Changes to a minibinder against a polyketide cyclase family protein

The target was an actinomycete protein of the polyketide cyclase/dehydrase and lipid transport family, possibly a single domain of it.

Target sequence: MPRFALEPADEAFFGSAPHVFTYRKQFAAPPERVWESLTSDESLAAWGSTVKFVNWTSPRPFGVGTTREVALSPGIVRVDETFFRWEDGVRYSFYVDHASVPSLRRFAEDYLVEPLGEGRAQFTWIVAIEARPAFAVPFKAFAPVLKAAFGRLATDGEKYFRERA

Starting sequence of the 82-residue minibinder: GESFEEFLEYFKETKDELDDPDLDDDDKDDLIRILVIYFILYLNALYSKSDDDDTRFPSAEEMLEQFKEAFEKFLERRRRRR

Computed backbone of the complex, before any changes:
């Protein structure tokens, strides 16, 4: 599997990226359960078929500097993630440092879990992407499909918690 | 080039299918997977300048052809269910 390096990103990238997708869902689970799922060994892979597997490549306890490998179904896209923000129980953010695709310059995600009361949580997820210049035009054209594809993960999460409510 | 522009035309048609309100969740998932897989392989083919990187990726032209076939099969399944 090829590995192409990306440039690191930080919080400022969520305001400057050419492509920013934001998903907001109300999960039928308290914030503690959502966070436990996000930080579990299986993590996002438990929510449905969008994520094939998650492999944490740092020892516990997790925090800033933690690393993780994620494979999207069916396995062609794999990313290595480095966490640059970690607010235990509330929020984590990572940038992608390597990917199996050659087209990316910077890629980062932010995950926020907030209480809604009554056993519910507000889940807010931001995906920020910048393609390498040679790929910028096809990425702009493909962005709506990428938005829909990432959106399936958010829908998977909403369903996952609803079915176990 | 011409492969890229032709891919974009098929992509636009496929994207319009995503907006069909009659598209059920399973069909939507299938279509998204088709689009993402072929887009990624197409990008890899554009990156690979022939066979010098020892890749098994088809050429961009071959990828476009496989995408057209996958999309036409998807449309045929939808017609049979309607």

The site on the target comprised helical residues from A134 to R152, loop residues P2, F4, I76 and S100 to S103, and V77 in a strand. Every structure and binding outcome described here was computed rather than measured.

Each design was made from the baseline, the best design up to that point, and compared with it. Changes always refer to the binder. The first baseline was the starting sequence, which could not be placed reliably on the target.

1. As long as L43R was included, the binder was predicted to underperform the baseline. The change replaced a nonpolar side chain in helix 2 with a long, positively charged one. Charge may have been unwelcome there, but neither version had a reliable placement from which to read contacts.

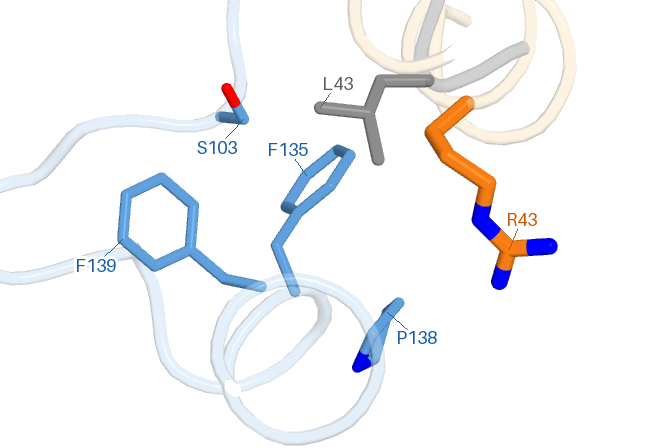
L43R beside target S103, F135, P138 and F139, with the old side chain in gray, the new one in orange and target residues in blue. These views use one predicted model apiece and draw its polar contacts as dashes; the description keeps to bonds found in a majority of the models.

2. The predicted binding call for L35F+F39L+Y47E was a loss. Within helix 2, an aromatic ring was added at 35 and removed at 39, and another gave way to an acid at 47. The complex remained uncertain, so contacts could not explain the result.

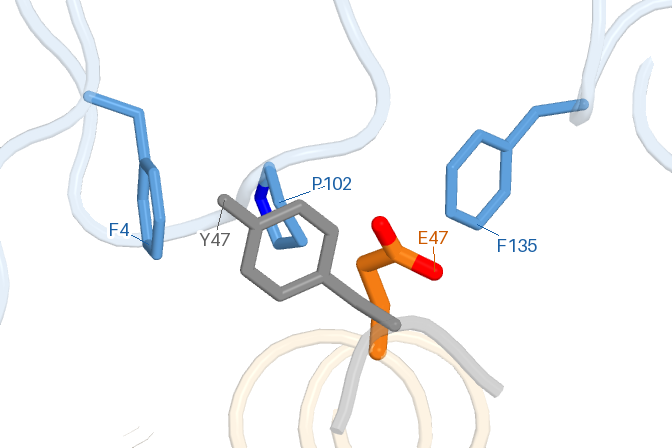
Y47E shown with target F4, P102 and F135.

3. Following D25N+I40L, the modelled complex showed about the same binding. These mild changes in helix 2 removed a negative charge and reshaped a nonpolar side chain. The binder still had no settled position, and the baseline stood.

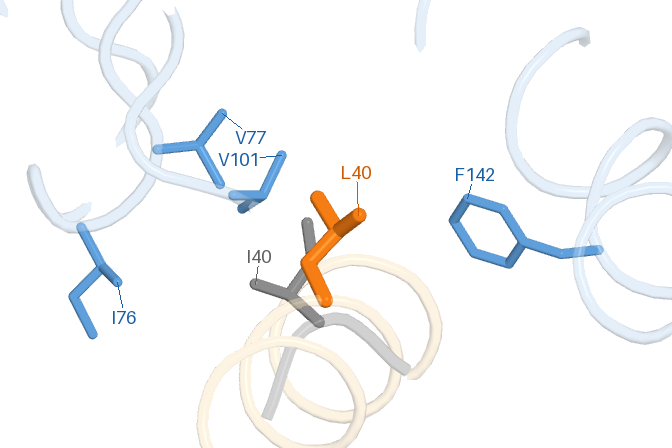
I40L shown with target I76, V77, V101 and F142.

4. Engineered into the baseline, F11R+L35Y+V36I loosened predicted binding. A ring in helix 1 became a charged side chain, while two neighbors in helix 2 grew larger. With no dependable model of the complex, the cause remained open.

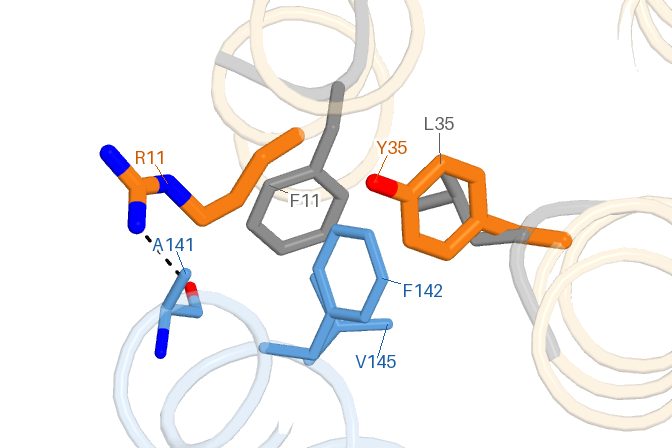
F11R and L35Y shown with target A141, F142 and V145.

5. The F11Y+L35M+Y47F variant was computed to bind about as tightly as the baseline. Positions 11 and 47 stayed aromatic, gaining and losing a hydroxyl respectively, and 35 stayed nonpolar. No clear interface emerged, and the changes were not kept.

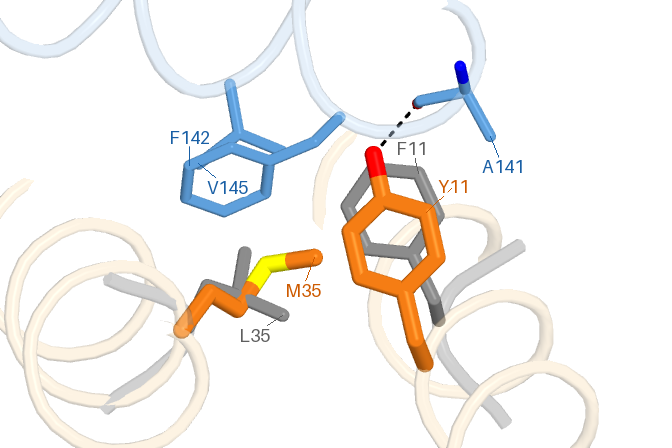
F11Y and L35M shown with target A141, F142 and V145.

6. When K28R+L35M was introduced, predicted binding improved. The binder now took up a well-defined position, with M35 of helix 2 resting against target V145 and R28 making no consistent contact. Flexible methionine can adapt to a nonpolar surface, but L35M had brought no gain with its partners in design 5, so neither change could be credited alone. This design became the baseline.

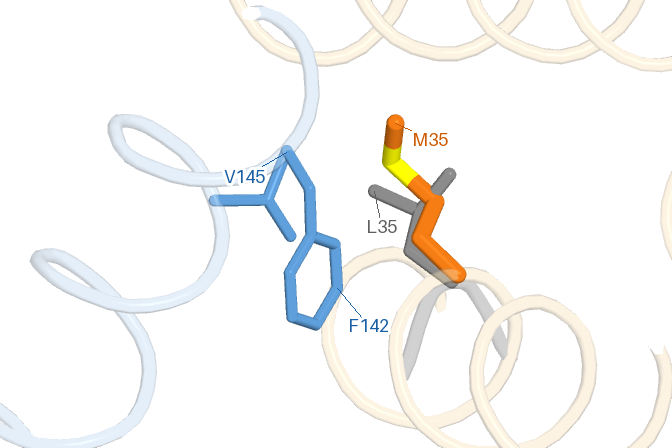
L35M shown with target F142 and V145.

7. With F4W+L18V+N44W included, the binder was predicted to track the baseline closely. In helix 1, W4 extended the old contact with target P138 to V137 and A141, while position 18 went from grazing target V145 to grazing A148. In helix 2, W44 retained the asparagine's hydrogen bond to the target S100 backbone and also lay against M1, P2, F4 and P102. The broader contact brought no net gain, and the baseline was retained.

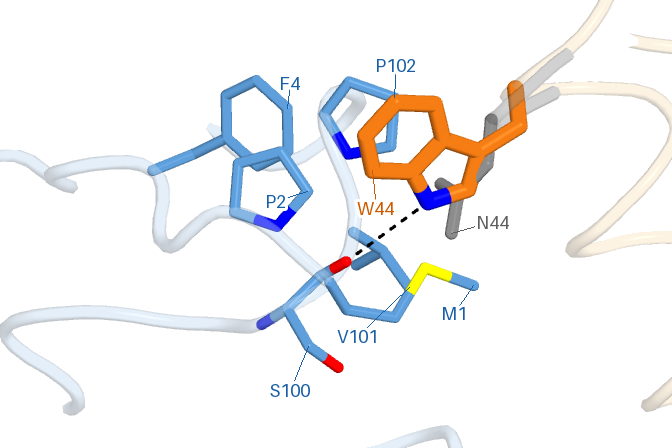
N44W shown with target M1, P2, F4 and S100 to P102.

8. For L46H+Y47E, the computed verdict on binding was a loss. In the baseline's second helix, L46 had made no lasting contact, while Y47 had rested on target F4 and P102. With both positions more polar, the binder could no longer be placed reliably. Losing nonpolar surface at this end of the helix may have been responsible.

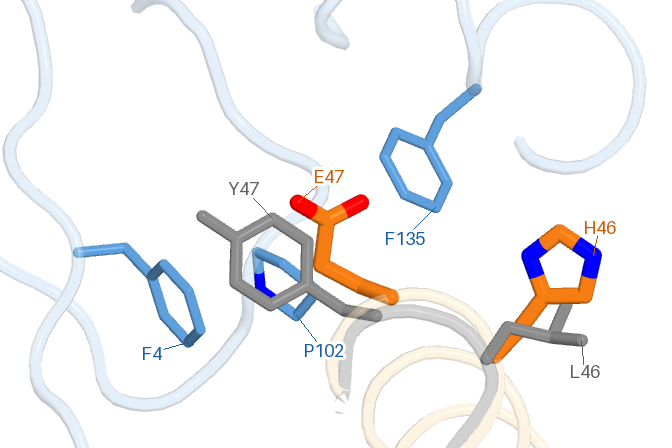
Y47E and L46H shown with target F4, P102 and F135.

9. After F39M+N44I, the modelled complex showed greatly impaired binding and lost its defined arrangement. Binder F39 had lain against target P138 and F142, and N44 had hydrogen-bonded to the S100 backbone. An isoleucine side chain cannot form that bond, though its effect could not be separated from that of the methionine.

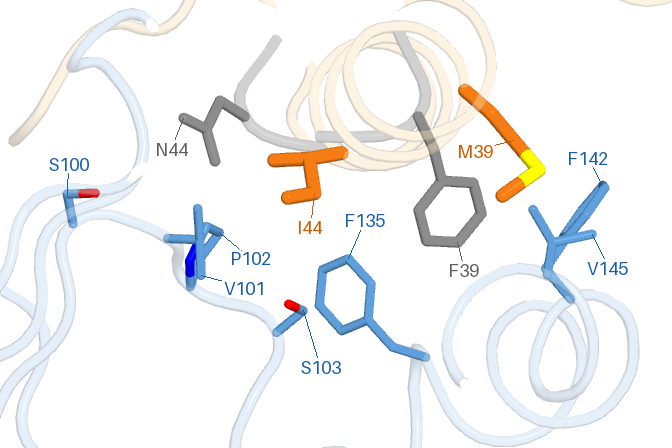
N44I and F39M shown with target S100 to S103, F135, F142 and V145.

10. Built into the baseline, R33D tightened predicted binding greatly. R33 in helix 2 had made no stable contact, whereas D33 formed a salt bridge with target R152. Reversing the charge probably turned repulsion into attraction. Elsewhere, binder F11 met target A141 and binder I40 met I76, while binder D29 stopped resting against R152. The change was carried forward.

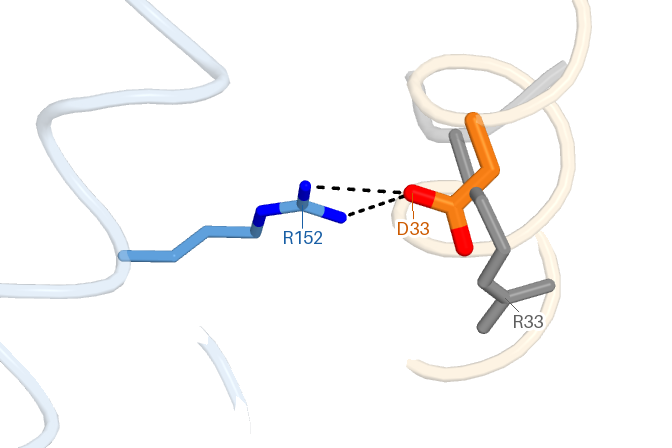
R33D shown with target R152.

11. The F39A+N44F+D51N variant was predicted to bind more tightly than the baseline, and replaced it. All three changes lay in helix 2. Where N44 had only brushed the target's S100 to P102 loop, F44 sat against F4, V101 and P102, a nonpolar patch suited to a ring. A39 kept contact with target F142 but gave up P138 and F139, and position 51 remained unengaged.

The smaller alanine may have let neighbors close in: binder F7 and L8 reached target F142, and Y42 reached P138. Binder F4, K15 and V36 lost their contacts with target P138, V145 and F142, respectively. No single change could claim the gain.

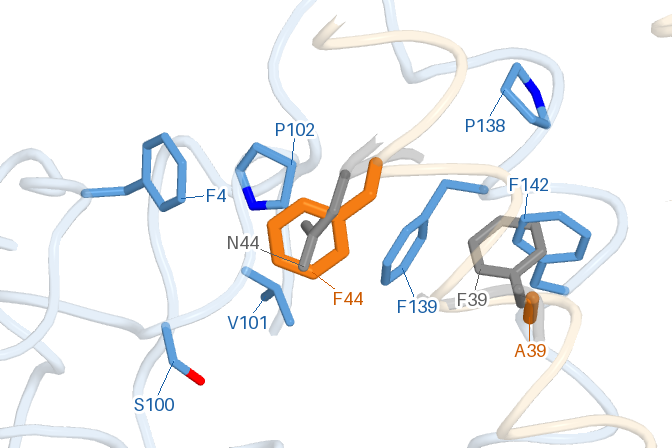
N44F and F39A shown with target F4, S100 to P102, P138, F139 and F142.

12. Once I32R+L43T+F44L was introduced, predicted binding weakened sharply and the placement became unreliable. Binder I32 had covered target A148, A149 and R152; L43 had met S103, F135 and F142; and F44 had met F4, V101 and P102. A positive charge near R152 and smaller side chains at 43 and 44 could each have contributed.

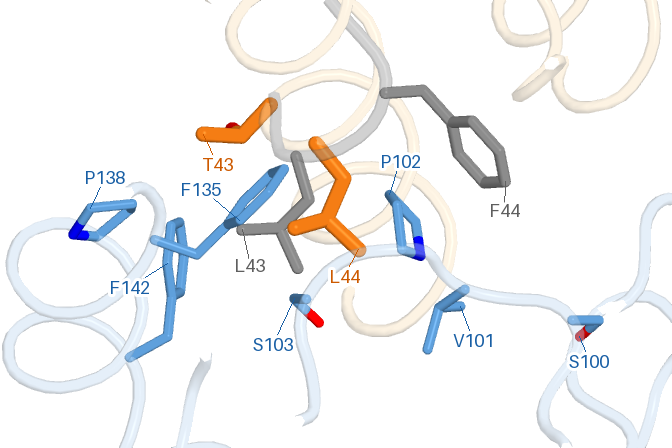
F44L and L43T shown with target S100 to S103, F135, P138 and F142.

13. As long as it carried I32K+L46F+D53M, the binder was expected to fall far short of the baseline. No trustworthy complex remained. Lysine again put a positive charge where isoleucine had covered the target's alanines and R152, suggesting a cause shared with design 12. However, the added bulk at 46, which had touched target F135, could also have mattered. Loop residue D53 had held no steady contact.

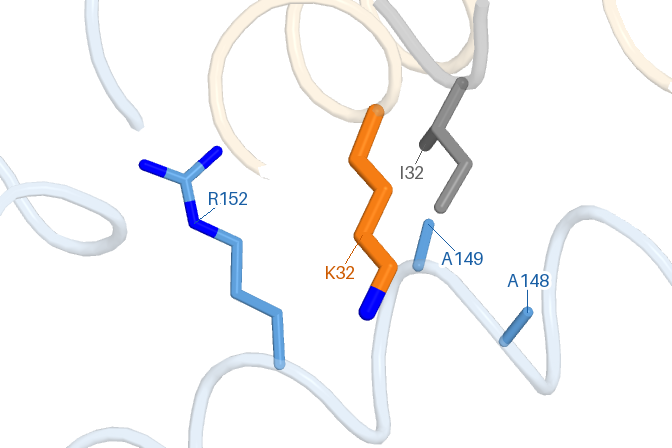
I32K shown with target A148, A149 and R152.

14. The predicted binding call for L43Y was essentially no change. Tyrosine kept the leucine's contacts with target S103, F135 and F142 and added P102, while binder I40 reached target V101. Position 43 apparently had room for a ring without benefiting from it, and the leucine stayed. Together with design 1, this suggested a preference for an uncharged, largely nonpolar side chain.

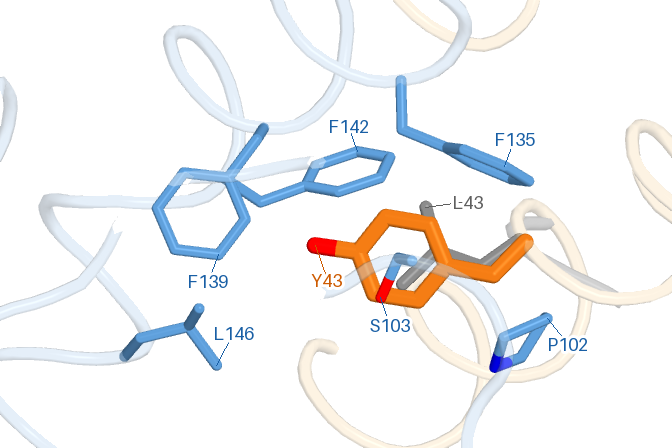
L43Y shown with target P102, S103, F135, F139, F142 and L146.

15. Following D33Y+L46V, the modelled complex showed much poorer binding and became ill-defined. Tyrosine could not reproduce the salt bridge from D33 to target R152, and valine shortened the side chain that had reached target F135. Design 10 made the missing acid a likely cause, although both changes may have counted.

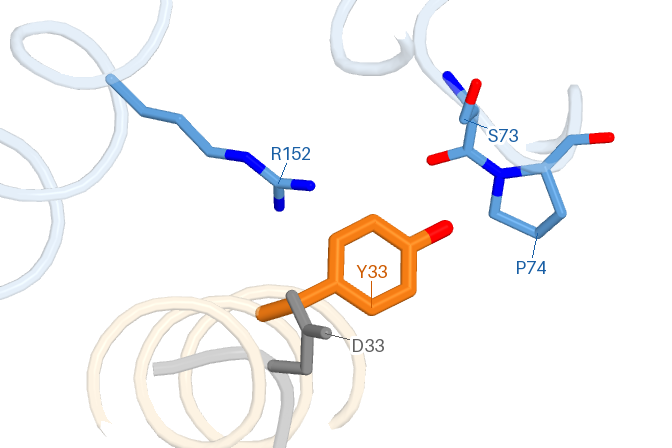
D33Y shown with target S73, P74 and R152.

16. Engineered into the baseline, L18F+R28E loosened predicted binding greatly. L18 had only skimmed target V145, whereas F18 pressed against P144, V145 and A148. Position 28 lost its faint contact with A148. Binder L43 gained target P138, but F7 and L8 left F142, and L8 also left P138. The larger ring may have levered helix 1 away, though the charge reversal at 28 was not tested separately.

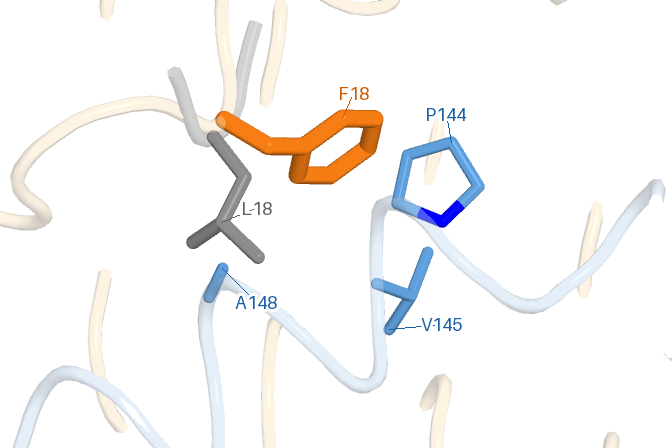
L18F shown with target P144, V145 and A148, with the old binder laid onto the new pose.

17. The Y47E+S50L variant was computed to bind more tightly than the baseline, and was kept. Y47 had contacted target F4, P102 and F135, of which E47 retained only P102. L50, replacing an unengaged serine farther along helix 2, now lay against F135, and binder L43 gained target P102. Y47E had appeared in the losing designs 2 and 8. Here leucine may have compensated by covering F135, but neither change was tried alone.

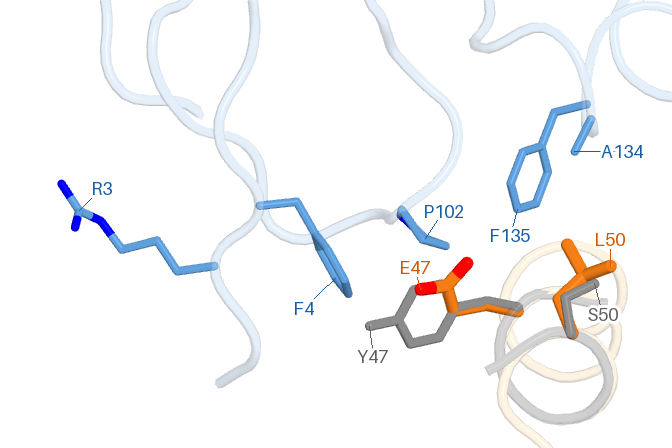
Y47E and S50L shown with target R3, F4, P102, A134 and F135.

Design 17 was the best overall, with a confidently modelled interface and far better predicted binding than the start. It carried K28R+R33D+L35M+F39A+N44F+Y47E+S50L+D51N.

Final sequence: GESFEEFLEYFKETKDELDDPDLDDDDRDDLIDIMVIYAILYLFALESKLNDDDTRFPSAEEMLEQFKEAFEKFLERRRRRR

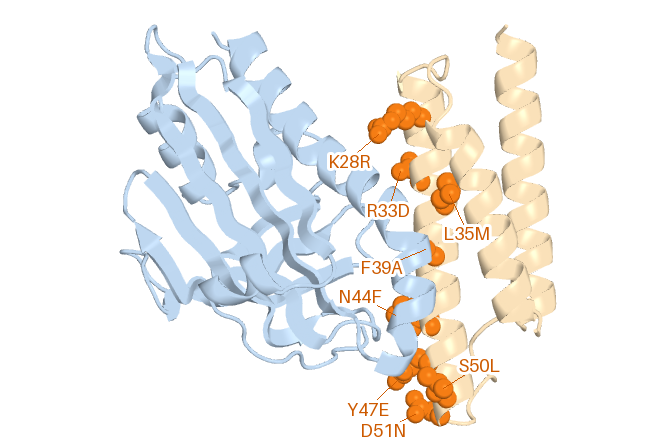
The whole final complex, with the target in pale blue, the binder in pale orange and side chains that differ from the start as orange spheres.

The predictions favored a largely nonpolar binder face with acidic residues at one end. The clearest preference was for an acid at binder position 33 to pair with target R152, which D29 also engaged in the final model through a salt bridge and a backbone hydrogen bond. Beside them, nonpolar I32 covered target A148 and A149, and M35 met V145.

Target F142 lay at the center, surrounded by F7, L8 and F11 from binder helix 1 and by small A39, Y42 and L43 from helix 2. Leucine and tyrosine served about equally at 43. Farther along, the favored design placed aromatic F44 against target P2, V101 and P102, and leucines at 46 and 50 against F135. Most of these preferences were inferred from contacts or combined changes.

The predictions argued against arginine at binder position 33 or 43. Less directly, they disfavored a positive charge at 32, a ring at 18 combined with an acid at 28, and removing Y47 without other cover for target F135. Added contact alone was not enough to improve predicted binding.